Q: The target is the bacterial Gcv operon activator: MSKRLPPLNALRVFDAAARHLSFTKAAEELFVTQAAVSHQIKSLEDFLGLKLFRRRNRSLLLTEEGQSYYLDIKEIFSAINEATRKLQARSAKGALTVSLLPSFAIQWLVPPPLQL

The starting design is a 94-residue minibinder: SDRDELYEAIDENNKNFKGTYREIQIKEAEIIIKFLEKRMAKRGPRISAEELDFLVFEIEDEESDEAFDRAKEAGDIKELIRVLRRMIEILKAR

Computed backbone of the complex, before any changes:
């Protein structure tokens, strides 16, 4: 049997929740409610068989496992974003030729400080 | 199951995002209250903390937030409903 992936929507929710350390702020970012965030996190924790978050004095904190997993998940979503950007750049090559300029072109687009 | 119906209602509320964010939060709290009332009527006033694991709530009112956490740990359905109704009152007042 092929190895089953974790619930993918739950990973997206976890990334936001871990970044904010707040289910309310994650819910606002994702345009969903707190209970929907909680449900997705619970689904992910059930899949993993461990806790990713804990509460202390009204604060939401990552567990040690949650901290480690967030670092991995953050890099995975960064890689997805990069793959998407590369594909979009290929599709719009003619229209985006300027966007392929070296970083020294960015220096030309940022005005130098005034000299007095 | 009643839990499956709860998840479906929460997902439908989020999928059909209507009105202000505050209004969606109020509707969510009402959905959870309905689930808790049905659960209490079927199986009594106690619910395990494990069954409530998915409900990690942040309530702006500090007293209500602490009361929610205590009620969740105690598995006290009546107190959970009371706190959720208080949350709805706070949200409507804004």

Where does it sit?

A: It covers the target's F31 to T33 loop and the helix beginning at Q34. The binder's first helix contributes Y7, I10 and N14, and its second Y21, I24 and E28. A binder loop carrying E58 runs past target S22 to T24, and the fourth helix faces target R55 and R58. All structures and binding outcomes here are computed predictions, not measurements.

Q: Can I order E58F without worrying about losing binding?

A: No, predicted binding drops. In the starting design, binder E58 hydrogen-bonds to target S22, T24 and the backbone of F23, while its own backbone bonds to target Q34. A phenyl ring cannot replace those side-chain bonds and may be too bulky, though the variant has no reliable pose to confirm either idea.

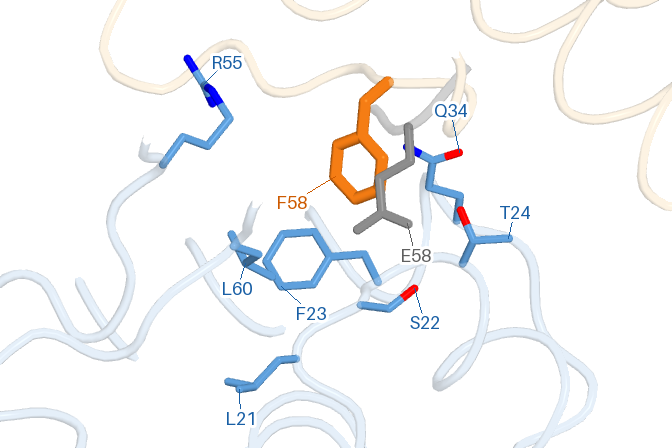
E58F near target S22, F23, T24 and Q34, with the old side chain gray, the new one orange and target residues blue. Throughout, dashed lines are the polar contacts of just the one model drawn; the text follows the consensus of the predictions, so the two can differ.

Q: If the Y7H variant were made, would it lose grip on the target?

A: Yes, its grip is expected to loosen. Y7, on the binder's first helix, rests against target H39. The smaller histidine may cover that ring less well, but its placement is uncertain.

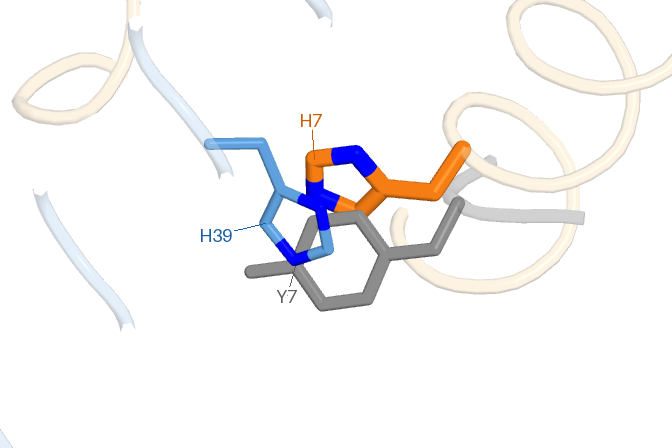
Y7H beside target H39.

Q: How does E28K in the binder change affinity?

A: It probably lowers it, by the prediction. Binder E28 hydrogen-bonds to target T33 and the backbone of A35, where a helix begins. Exposed amide groups at the start of a helix generally welcome negative charge, so lysine is plausibly a mismatch. No dependable pose emerges for it.

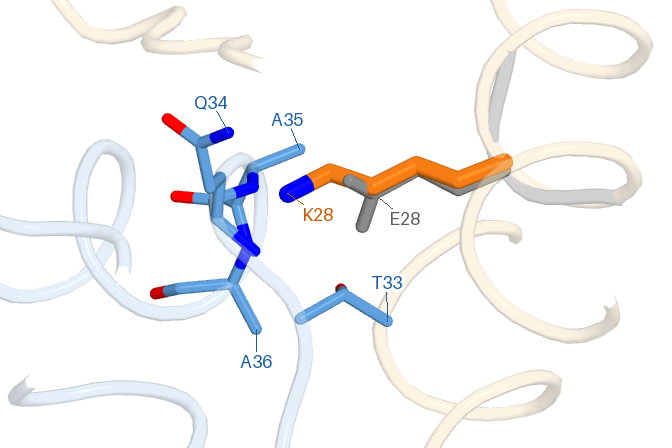
E28K laid onto the earlier design's pose, by target T33 to A36.

Q: Would I32Y be a stronger or a weaker candidate for binding?

A: Neither; it is predicted to be about equivalent. Binder I32, on the second helix, only grazes target A35, whereas tyrosine packs against it. Other contacts shift: binder E28 trades its hydrogen bond with target T33 for one to the Q34 backbone, and binder V56 packs against target S38 instead of bonding to it. These changes may cancel, and the start remains the running best.

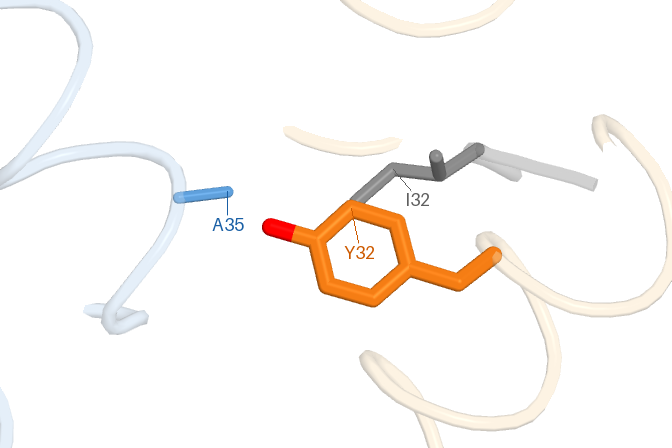
I32Y beside target A35.

Q: Is E28W safe to order?

A: No, binding is predicted to fall. Tryptophan removes the carboxylate that meets target T33 and A35 and puts a large ring there. Lost bonds or crowding could be responsible, but the modelled complex is too uncertain to say.

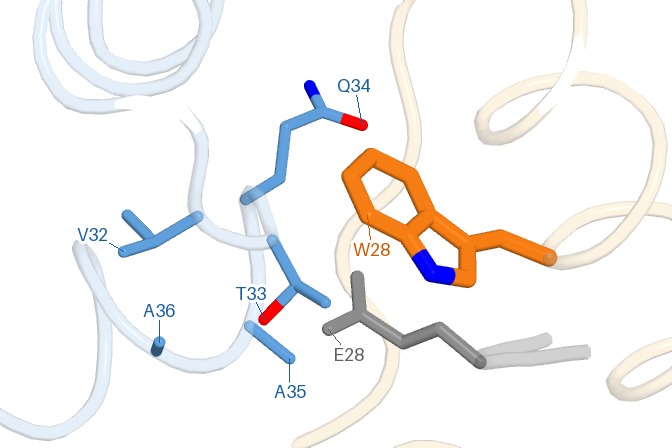
E28W with target V32 to A36.

Q: Would E28N lose grip?

A: Yes, the modelled grip loosens. Asparagine can hydrogen-bond, but it is neutral and shorter than glutamate. Its contacts cannot be assigned with confidence, yet the result suggests that polarity alone is not enough beside target T33 and A35.

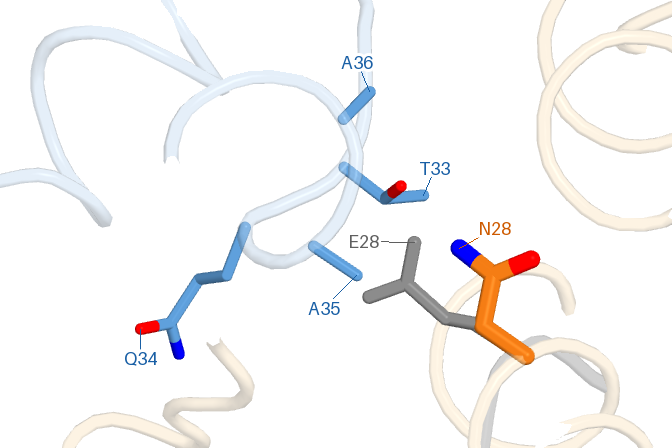
E28N laid onto the earlier design's pose, by target T33 to A36.

Q: What does I10M do to affinity?

A: It is expected to lower it. Binder I10, on the first helix, lies against target A35 and A36. A compact, branched side chain may suit these small alanines better than a long, flexible one, although the methionine design has no trustworthy pose.

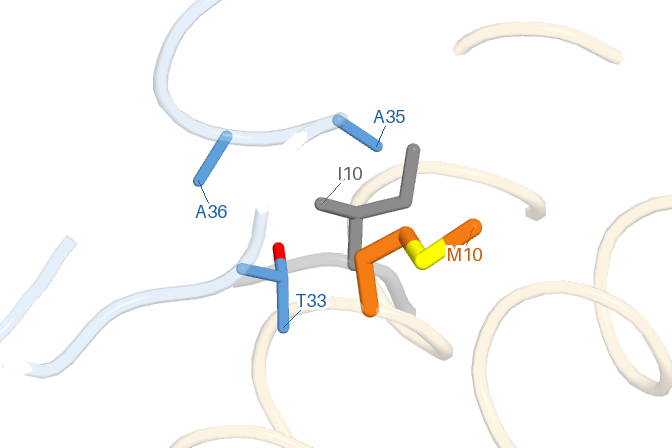
I10M near target T33, A35 and A36.

Q: Is N13L a stronger or a weaker candidate?

A: Stronger, the prediction suggests. Binder N13, also on the first helix, hardly reaches target T33, while leucine packs against it, perhaps using the threonine's methyl group. Elsewhere, binder E28 switches its hydrogen bond from target T33 to the Q34 backbone, binder E58 adds contacts with target F23 and T24, and the binder loop loses its backbone bonds to target S38. N13L becomes the running best.

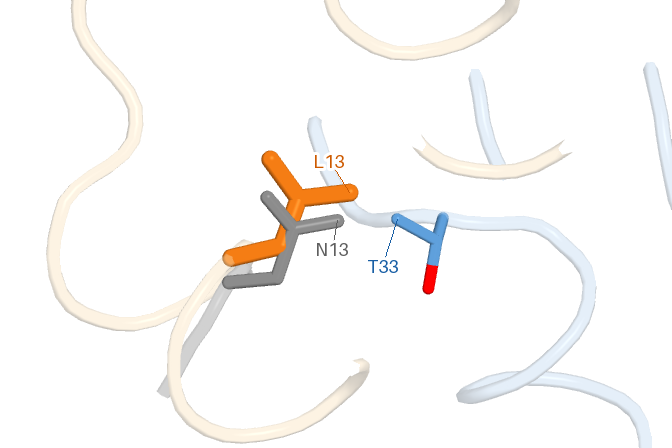
N13L beside target T33.

Q: Can I add L6F without losing binding?

A: Yes, predicted binding improves greatly. Binder L6 has no consistent contact with the target, but phenylalanine reaches from the first helix to target A35, plausibly burying its methyl group. Binder I10 shifts from target A36 to T33, binder E28 stops packing on target A35, and binder Y21 loses its bond to the target V32 backbone. The running best is now L6F/N13L.

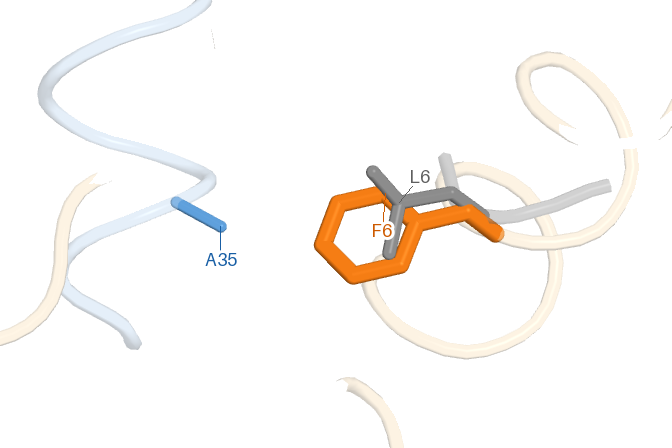
L6F beside target A35.

Q: On that background, would E28N lose grip?

A: Yes, the predicted grip loosens sharply. Binder E28 now packs on target T33 and Q34 and hydrogen-bonds to the backbones of Q34 and A35. Asparagine keeps only the T33 packing and the Q34 bond, so it appears to cap the target helix incompletely.

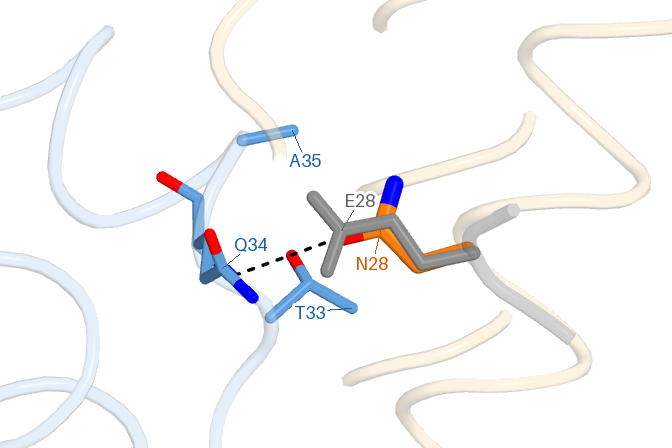
E28N with target T33, Q34 and A35.

Q: How does E28R change affinity?

A: It probably lowers it a great deal, and the prediction settles on no convincing pose. Arginine puts a long, positive hydrogen-bond donor where the backbone of target Q34 and A35 seems to need an acceptor, echoing the lysine result.

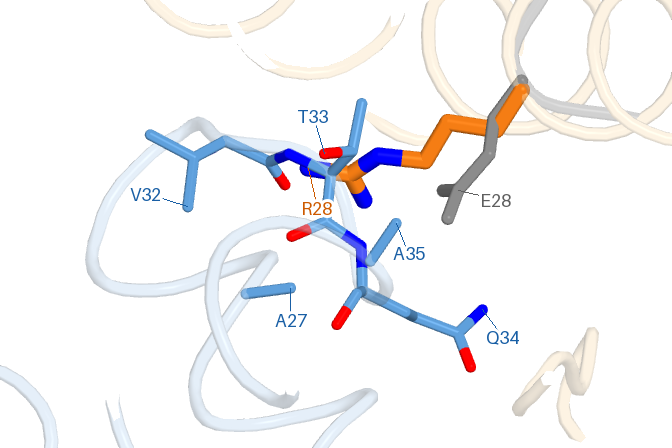
E28R laid onto the earlier design's pose, near target A27 and V32 to A35.

Q: Would D65G make a stronger or a weaker binder?

A: Neither; it is modelled as roughly equivalent. Binder D65, on the fourth helix, forms a salt bridge with target R58, and glycine offers a backbone hydrogen bond instead. Either that compensates or the bridge adds little, as is common for exposed charge pairs. The mutation is not carried forward.

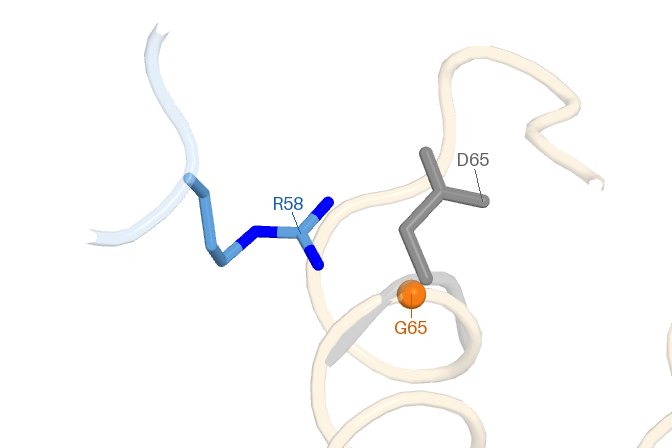
D65G beside target R58.

Q: Can I order E58S and expect to keep binding?

A: Yes, predicted binding holds steady. In the running best, binder E58 has a salt bridge to target R55 and a backbone hydrogen bond to target Q34. Serine gives up the bridge but keeps the bond, so the charge looks dispensable here. Phenylalanine's earlier setback may reflect its bulk or the different contacts of the starting design. The running best keeps E58.

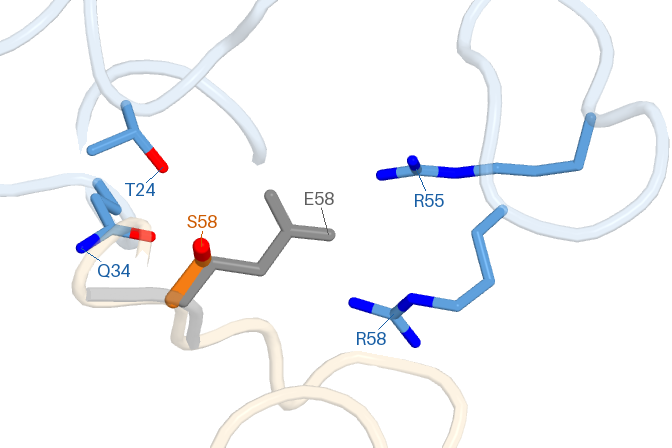
E58S with target T24, Q34, R55 and R58.

Q: If E28D were made, would it lose grip?

A: Yes, its computed grip is far looser. Aspartate keeps the charge and the bonds to the target Q34 and A35 backbones, but loses the packing on Q34, while binder I10 slips from target T33 to A36. The contacts do not fully explain so large a drop. The shorter side chain may force the binder to shift to make the same bonds.

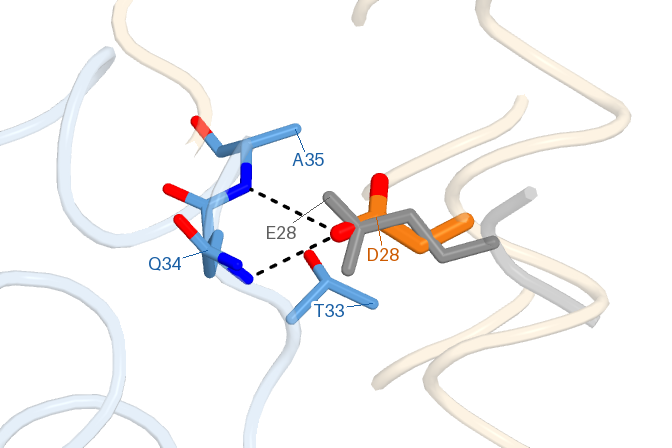
E28D with target T33, Q34 and A35.

Q: How does L13H affect affinity?

A: It is predicted to lower it. Binder L13 sits against target T33, whereas histidine only brushes it, as the original asparagine does. That supports a benefit from nonpolar packing at this position.

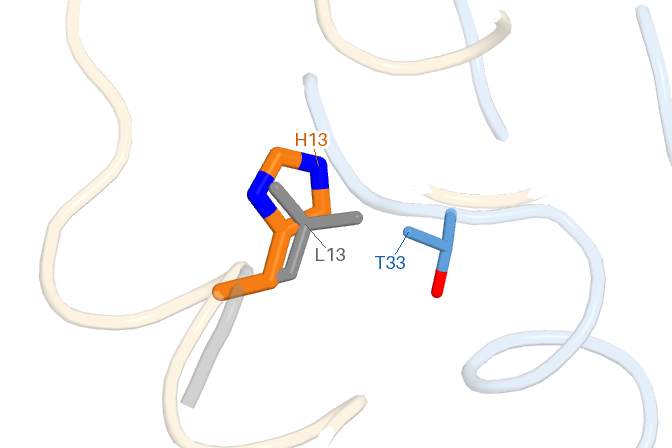
L13H beside target T33.

Q: Would I10F be a stronger or a weaker candidate?

A: Much weaker, according to the prediction. Phenylalanine touches target T33 and A35 just as isoleucine does, but binder F6 loses its packing on target A35, and binder N14 its packing on target T33. The larger ring seems to displace its neighbors.

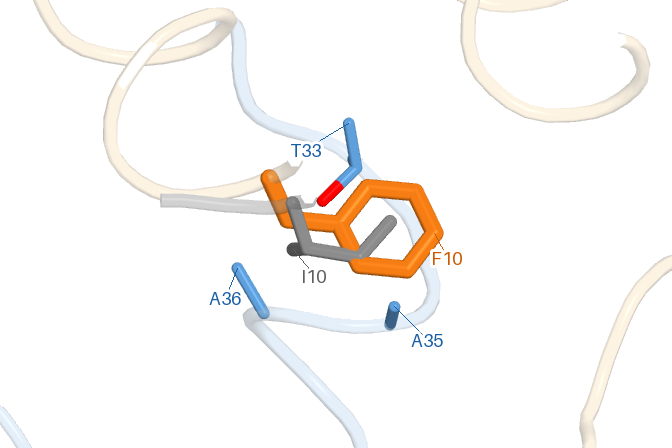
I10F near target T33, A35 and A36.

Q: Could I put E28W into L6F/N13L without losing binding?

A: No, expected binding falls steeply, and the binder cannot be placed reliably. Tryptophan cannot accept hydrogen bonds from the target Q34 and A35 backbones as glutamate does, and the added packing from binder F6 and L13 apparently cannot make up for that.

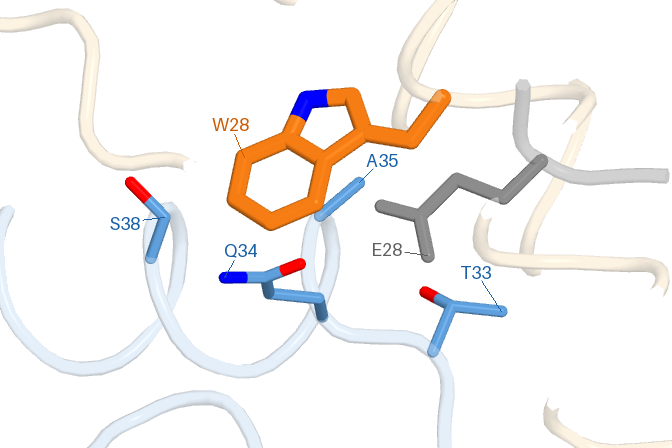
E28W with target T33, Q34, A35 and S38.

Q: Would N14H lose grip on the target?

A: No, its grip is predicted to tighten. On the binder's first helix, histidine does what asparagine does, packing on target V32 and T33 and hydrogen-bonding to the backbone and side chain of T33. Binder L13 even loses its packing on that threonine, so the contacts do not explain the gain. The ring may simply fit the loop more closely. N14H joins the running best.

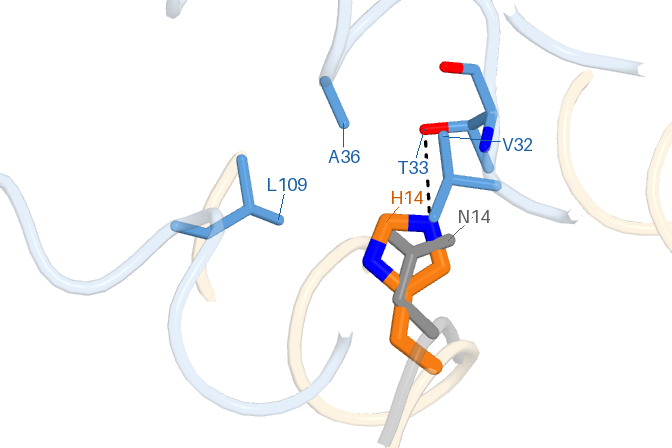
N14H, with the old binder laid onto the new pose, near target V32, T33, A36 and L109.

Q: Which design is best overall?

A: L6F/N13L/N14H, which has a confidently modelled interface and is predicted to bind far better than the start.

Its sequence is: SDRDEFYEAIDELHKNFKGTYREIQIKEAEIIIKFLEKRMAKRGPRISAEELDFLVFEIEDEESDEAFDRAKEAGDIKELIRVLRRMIEILKAR

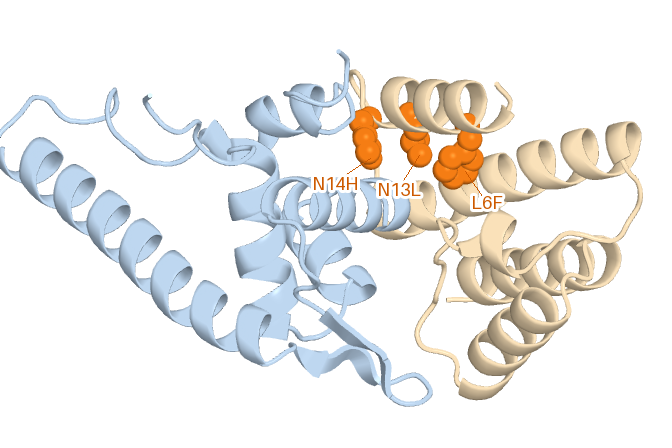
The whole final complex, with the target pale blue, the binder pale orange and the side chains of L6F/N13L/N14H as orange spheres.

Q: What does this target want from a binder?

A: The predictions favor a close fit around target T33, Q34 and A35. They prefer glutamate at binder position 28, apparently for both its charge and its reach to the start of the target helix. Lysine, arginine, tryptophan, asparagine and even aspartate all fare worse.

Along the binder's first helix, they favor an aromatic F6 over target A35, Y7 against target H39, a compact I10 on target T33 and A35, and a hydrogen-bonding H14 at the target's V32 and T33 loop. Nonpolar leucine is preferred at binder position 13, though that comparison comes before N14H. The changes to avoid there are methionine or phenylalanine at position 10 and histidine at 7 or 13.

Elsewhere the predictions are more tolerant. Binder position 32 accepts tyrosine, 65 accepts glycine and 58 accepts serine, each without a clear gain, while phenylalanine at 58 is disfavored in the starting design.